Engineer: The binder covers a mostly helical surface, with one short loop, on an Hpt domain-containing protein from Psychrosphaera.

The target is: MAESNFINTDEIDKIFGRIDRDEKIQTIVDLAKDFVKKRSELLRLKNEMDLDNFKLISHSLKSNCRYIGATALSQCSLTLEKTESFNEDGFDNHWQLFLSTYNNTMNDIKLSLQEL

The starting design, an 89-residue minibinder, is: MSEKKKQRIMLIAAKFDILPGNGMRKLSLDEIIEIIKKSFPTVTVQDIVDALEIVAGFYEEDLEEEDNPLTREDLKAIRKFIKKFRKLL

Folding the sequences together gives this model.
């Protein structure tokens, strides 16, 4: 079994019990779709300078990472959630780390689906 | 509760928790039912209550680990929905 650095599909089994292959695939797909939407919303909210909703979306993304053990993405999302100003020192670094971690997480989701 | 029923309740819980953005804070009770019924047409009010209790448990665990005002608001909204759904039983 290939080891993933950015997700933990054993977490699905821990949370849901042993579900059939089709239900597991659908759960992962639904989560991936949510991650795509939230990344798009975060970019839009950052460009609109809407900090309050940016923090709400970051918070929601952080919470949803639990279902696939996406610990690194969860931590990056928590850091974004704690943003007090888009002009604060370090925000650009936090945003770039989030984007990189998001991409790696989505790649690992794709690889996990190929193994099912 | 059978293993299959537990799995169904957990899938409903995940669907609730994946609601866009701050869904628990903005959606009406009817809107939540409609969203869940799209994926689970035979869902019952008891199923929804059971699923919301599980989500509440996750947020309670999060708060024990680290206090977070957004998580507090999520939990408050979840408990409010649990009360509303229990009245339909």
């Amino acid at each position: 079994m290939a080891e993933s650095n950015f997700i933990n599909t054993d977490e699905i089994d821990k949370i849901f019990g042993r579900i059939d292959r089709d239900e597991k695939i659908q759960t992962i797909v639904d989560l991936a779709k949510d991650f795509v939407k939230k990344r798009s919303e975060l970019l839009r909210l950052k460009n609109e300078m809407d900090l309050d909703n940016f923090k709400l979306i970051s918070h929601s993304l952080k919470s949803n990472c639990r279902y696939i053990g996406a610990t690194a993405l969860s931590q990056c999302s928590l850091t974004l959630e704690k943003t007090e100003s888009f002009n604060e020192d370090g925000f650009d670094n936090h945003w770039q780390l989030f984007l990189s971690t998001y991409n790696n997480t989505m790649n690992d989701i794709k690889l996990s689906l190929q193994e099912l | 509760m059978s293993e299959k029923k537990k799995q169904r309740i957990m899938l409903i819980a995940a669907k609730f928790d994946i609601l866009p953005g701050n869904g628990m804070r903005k959606l009406s009770l009817d809107e939540i039912i409609e969203i869940i019924k799209k994926s689970f047409p035979t869902v019952t009010v008891q199923d929804i209550v059971d699923a919301l209790e599980i989500v509440a448990g996750f947020y309670e665990e999060d708060l024990e680990e680290e206090d977070n005002p957004l998580t507090r608001e999520d939990l408050k909204a979840i408990r409010k929905f649990i009360k509303k759904f229990r009245k339909l039983l």

Analyst: Every structure and outcome here is predicted, with no binding measurements involved. Each mutant makes substitutions in the binder and is compared with the best design so far.

Engineer: Asp17, in helix 1, rests against target Tyr67 and hydrogen-bonds to it. Is tyrosine in place of Asp17 predicted to improve, impair or maintain binding?

Analyst: It likely impairs it greatly. Tyrosine still touches target Tyr67 but loses the hydrogen bond. Its ring may be too bulky here.

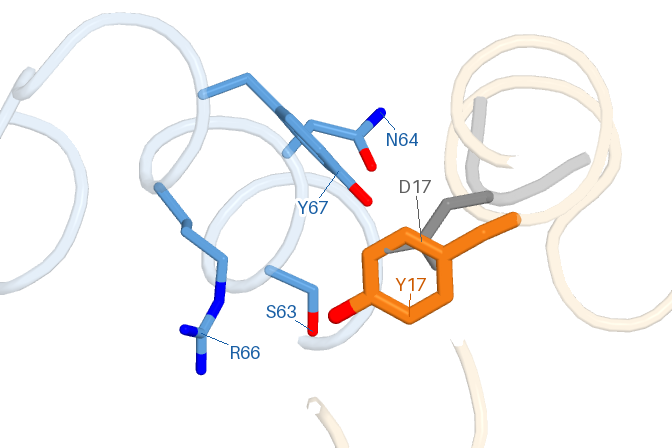
Tyrosine (new, orange) in place of Asp17 (old, gray), with target Ser63, Arg66 and Tyr67 (blue). Dashes in these pictures mark polar contacts in a single prediction; the text counts only contacts that most of the models share.

Engineer: Met10 lies against target Ile15 and Phe16. Is complex formation favoured or disfavoured by glutamine in place of Met10?

Analyst: Disfavoured, in the prediction. Glutamine keeps only target Phe16, and a polar amide probably suits this greasy patch less well.

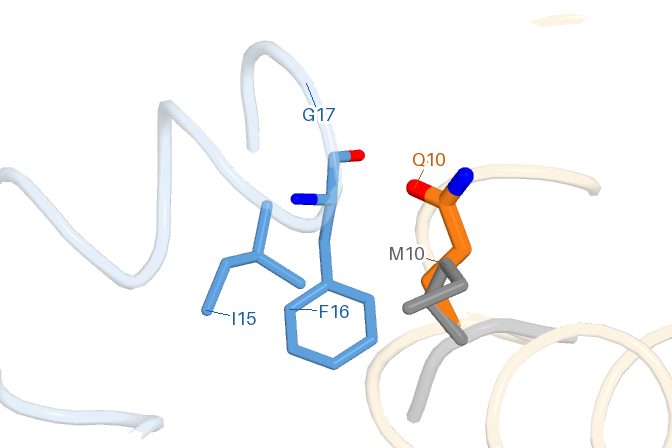
Glutamine in place of Met10, with target Ile15 and Phe16.

Engineer: Glu3 has no steady contact, while Phe58, in helix 3, meets target Arg66 and Tyr67. With serine in place of Glu3 and glutamine in place of Phe58, is the target predicted to be bound less tightly?

Analyst: Yes, less tightly, as modelled. Gln58 keeps target Arg66 but loses Tyr67. The missing ring is a plausible cause, though the substitutions come together.

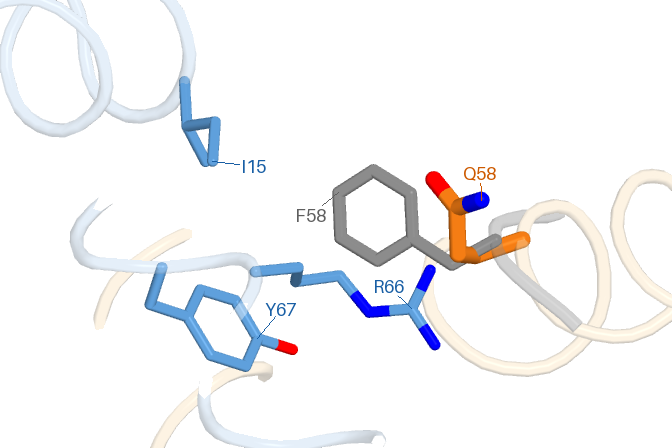
Glutamine in place of Phe58, with target Ile15, Arg66 and Tyr67.

Engineer: Asp74, in helix 4, hydrogen-bonds to target His59. What is expected of glutamate in place of Asp74?

Analyst: Probably diminished binding. The bond survives, while binder Ile18 loses target Leu31. The local contacts offer no clear explanation.

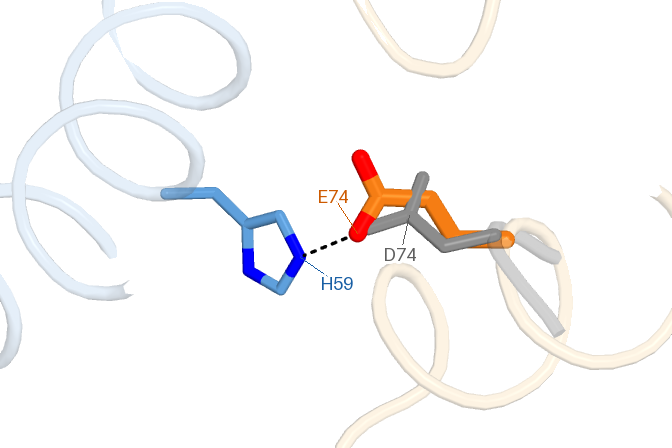
Glutamate in place of Asp74, with target His59.

Engineer: Gln7 touches target Ile19 and hydrogen-bonds to the backbone of target Arg18; binder Leu11 touches target Phe16. With isoleucine in place of Gln7 and arginine in place of Leu11, how well is the mutant expected to bind?

Analyst: Probably less well than before. Both positions keep their packing, but isoleucine's side chain cannot make the hydrogen bond. That may matter, though neither substitution is isolated.

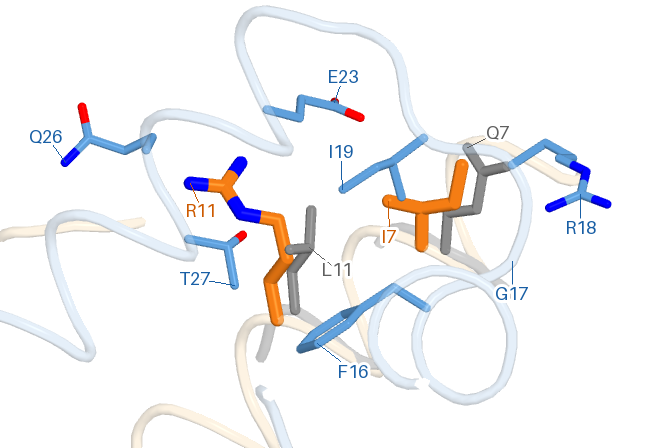
Isoleucine in place of Gln7 and arginine in place of Leu11, with target Phe16, Arg18 and Ile19.

Engineer: Pro20, in helix 1, only grazes target Lys37. Estimate the effect of aspartate in place of Pro20.

Analyst: It likely improves binding, and is carried forward. Asp20 has no steady contact, but binder Arg8 gains a salt bridge to target Glu23, and binder Leu11 reaches target Lys24 and Thr27. Removing a rigid proline may let the helix settle differently.

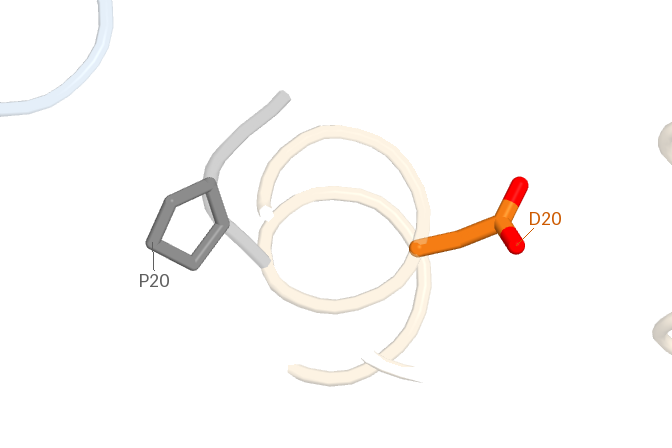
Aspartate in place of Pro20, with the old binder laid onto the new pose.

Engineer: Leu11 now touches target Phe16, Ile19, Glu23, Lys24 and Thr27; binder Lys38, in helix 2, has no steady partner. Do lysine in place of Leu11 and isoleucine in place of Lys38 favour the complex?

Analyst: They are predicted to disfavour it strongly. Lys11 forms a salt bridge with target Glu23 but packs against only Phe16, and binder Arg8 loses its bridge. Reduced packing may be responsible, though Ile38 could contribute.

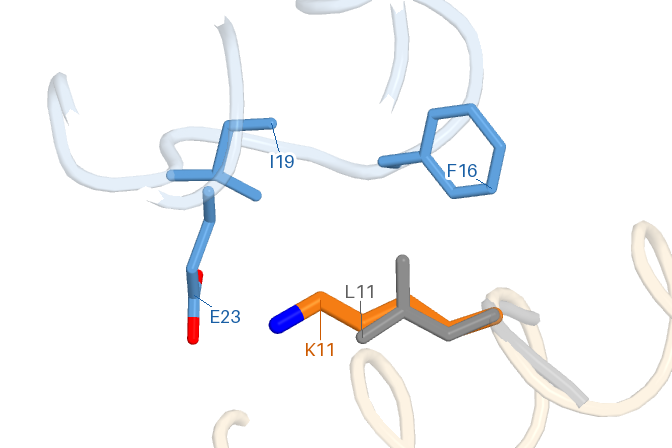
Lysine in place of Leu11, old binder overlaid on the new pose, with target Phe16, Ile19 and Glu23.

Engineer: Phe58 still sits against target Arg66 and Tyr67. Is the target expected to be held less tightly with alanine in place of Phe58?

Analyst: Yes, far less tightly in the prediction. Like glutamine, alanine keeps target Arg66 and loses Tyr67, suggesting that the large ring is needed to span both.

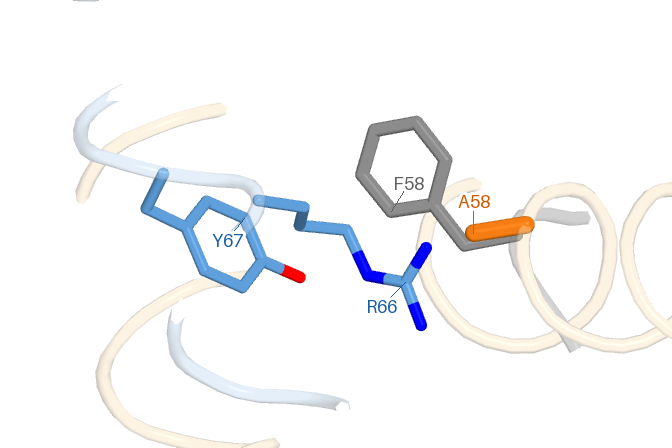
Alanine in place of Phe58, with target Arg66 and Tyr67.

Engineer: Ala14, in helix 1, touches target Tyr67. What is the expected outcome of methionine in place of Ala14?

Analyst: Probably improved binding, so it is kept. Met14 reaches target Phe16, Thr27 and Leu31 as well as Tyr67. Its long, flexible, nonpolar side chain seems to fill space that alanine leaves empty.

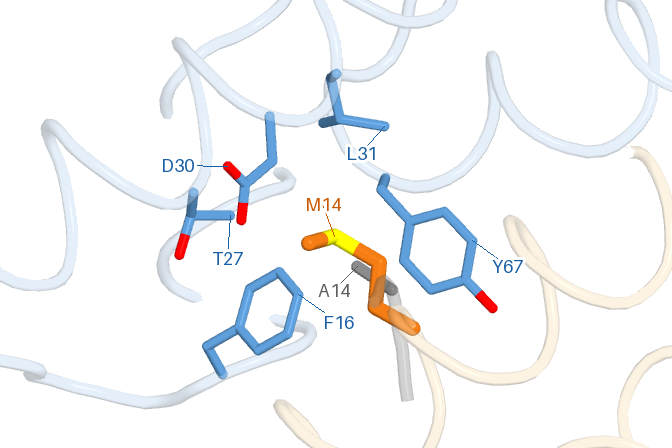
Methionine in place of Ala14, with target Phe16, Thr27, Leu31 and Tyr67.

Engineer: Asp17 now hydrogen-bonds to target Ser63 and Tyr67 and pairs with target Arg66. With alanine in place of Asp17, how well is the mutant predicted to bind?

Analyst: Probably about as well as before, and Asp17 stays. Alanine merely touches target Tyr67. The polar bonds appear dispensable, perhaps only repaying the cost of shedding water, which points to bulk as tyrosine's problem.

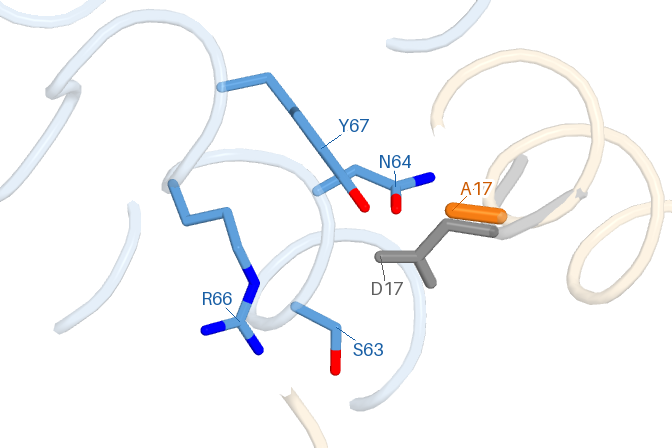
Alanine in place of Asp17, with target Ser63, Arg66 and Tyr67.

Engineer: Ile18 leans on target Asp34. Is serine in place of Ile18 expected to improve, impair or maintain binding?

Analyst: It likely impairs it greatly. Serine only brushes the surface, and binder Asn22 loses hydrogen bonds to target Asp34 and Lys37. Isoleucine's bulk may seat this end of helix 1.

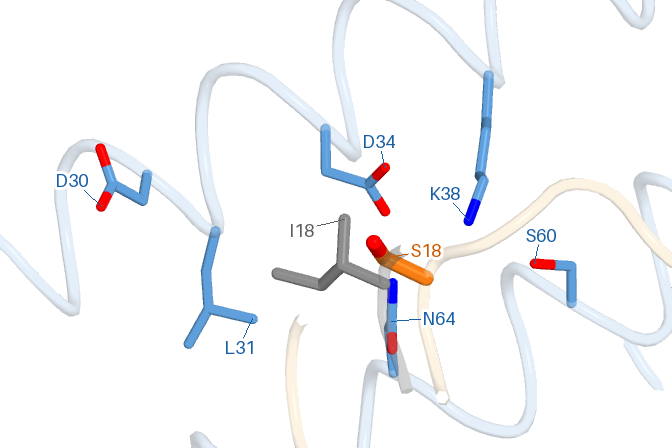
Serine in place of Ile18, with target Asp34, Lys38, Ser60 and Asn64.

Engineer: Gly21 skims target Lys38 and Ser60, and binder loop residue Asn68 hydrogen-bonds to target Glu81. Is the complex favoured by glutamate in place of Gly21 and tyrosine in place of Asn68?

Analyst: The prediction strongly disfavours it. Glu21 forms salt bridges with target Lys37 and Lys38 but sits near the negative target Asp34. Binder Tyr68 trades the hydrogen bond for contact with target Leu78. Repulsion, crowding or that lost bond could each contribute.

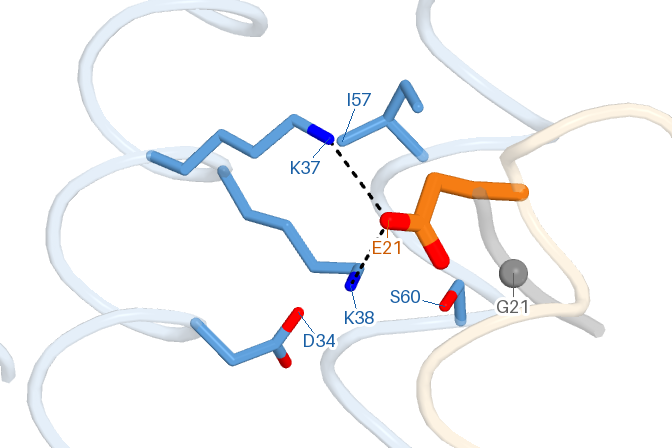
Glutamate in place of Gly21, with target Asp34, Lys37 and Lys38.

Engineer: Returning to Ile18, against target Asp34, is leucine in place of Ile18 predicted to loosen binding?

Analyst: Yes, looser binding is expected. Leucine touches more, target Asp30, Asp34 and Asn64, while binder Asp17 loses its bond to target Ser63. Taken with serine, this suggests that isoleucine's shape matters as well as its size.

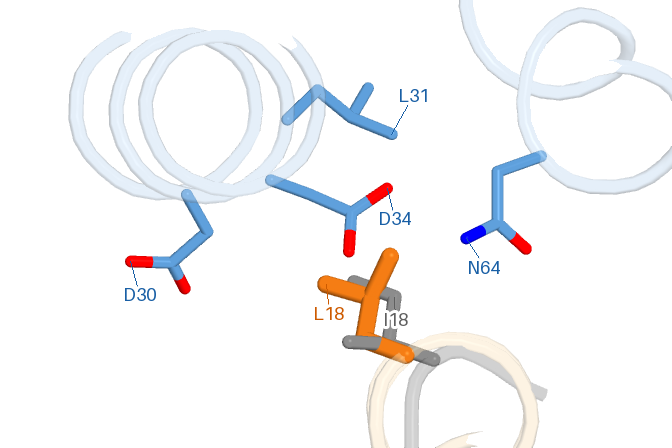
Leucine in place of Ile18, with target Asp30, Asp34 and Asn64.

Engineer: Leu11 now touches only target Phe16, and the binder's own Phe16 has no steady contact. What is expected of arginine in place of Leu11 and leucine in place of Phe16?

Analyst: Probably improved binding, and both are carried forward. Arg11 lies along target Phe16, Ile19 and Glu23, with a salt bridge to Glu23 and a hydrogen bond to target Thr27. That mix may help, but the earlier arginine mutant lacks these bonds and fares worse, so context or Leu16 may matter.

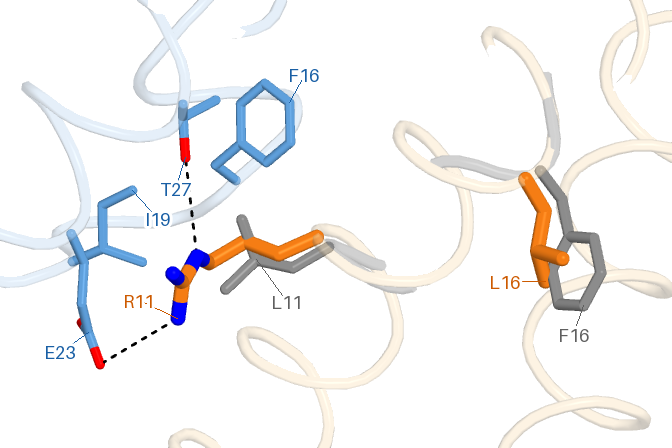
Arginine in place of Leu11 and leucine in place of binder Phe16, with target Phe16, Ile19, Glu23 and Thr27.

Engineer: Loop residue Glu66 pairs with target Lys82, and binder Leu70, in helix 4, covers target Leu56, His59 and Glu81. With leucine in place of Glu66 and alanine in place of Leu70, how well is the mutant expected to bind?

Analyst: Probably about as well, and neither is kept. Leu66 finds target Leu78, while Ala70 retains only target His59. The lost contacts may be minor, or offset by the new one.

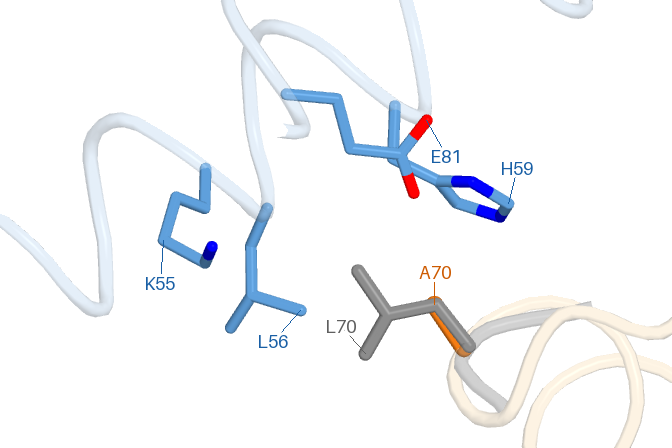
Alanine in place of Leu70, with target Leu56, His59 and Glu81.

Engineer: Leu89, at the binder's C-terminus, has no steady contact. Estimate the effect of glutamine in place of Leu89.

Analyst: It likely maintains binding, presumably because glutamine finds no partner either. Leu89 stays.

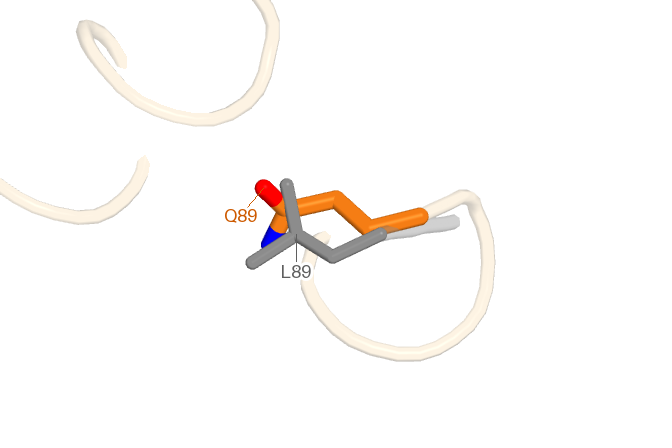
Glutamine in place of Leu89.

Engineer: Which design is best overall?

Analyst: The one carrying Arg11, Met14, Leu16 and Asp20. It is predicted to bind far better than the start, with a confidently modelled interface.

Its sequence is: MSEKKKQRIMRIAMKLDILDGNGMRKLSLDEIIEIIKKSFPTVTVQDIVDALEIVAGFYEEDLEEEDNPLTREDLKAIRKFIKKFRKLL

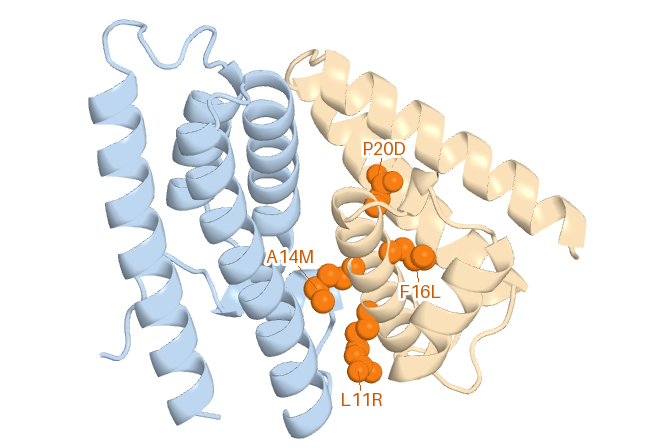
The final complex, with the target pale blue, the binder pale orange and the substituted side chains as orange spheres.

Engineer: What does this target want from a binder?

Analyst: The predictions favour nonpolar packing around target Ile15, Phe16, Leu31 and Tyr67, supplied by methionines at binder positions 10 and 14, isoleucine at 18 and phenylalanine at 58. They also favour aspartate over proline at 20 and, alongside Leu16, an arginine at 11 that reaches target Glu23 and Thr27.

They disfavour small or polar replacements for binder Met10, Ile18 or Phe58, a bulky ring at 17, and even leucine at 18 or glutamate at 74. New salt bridges are no guarantee: the mutants carrying Lys11 or Glu21 gain them, yet are predicted to bind far worse.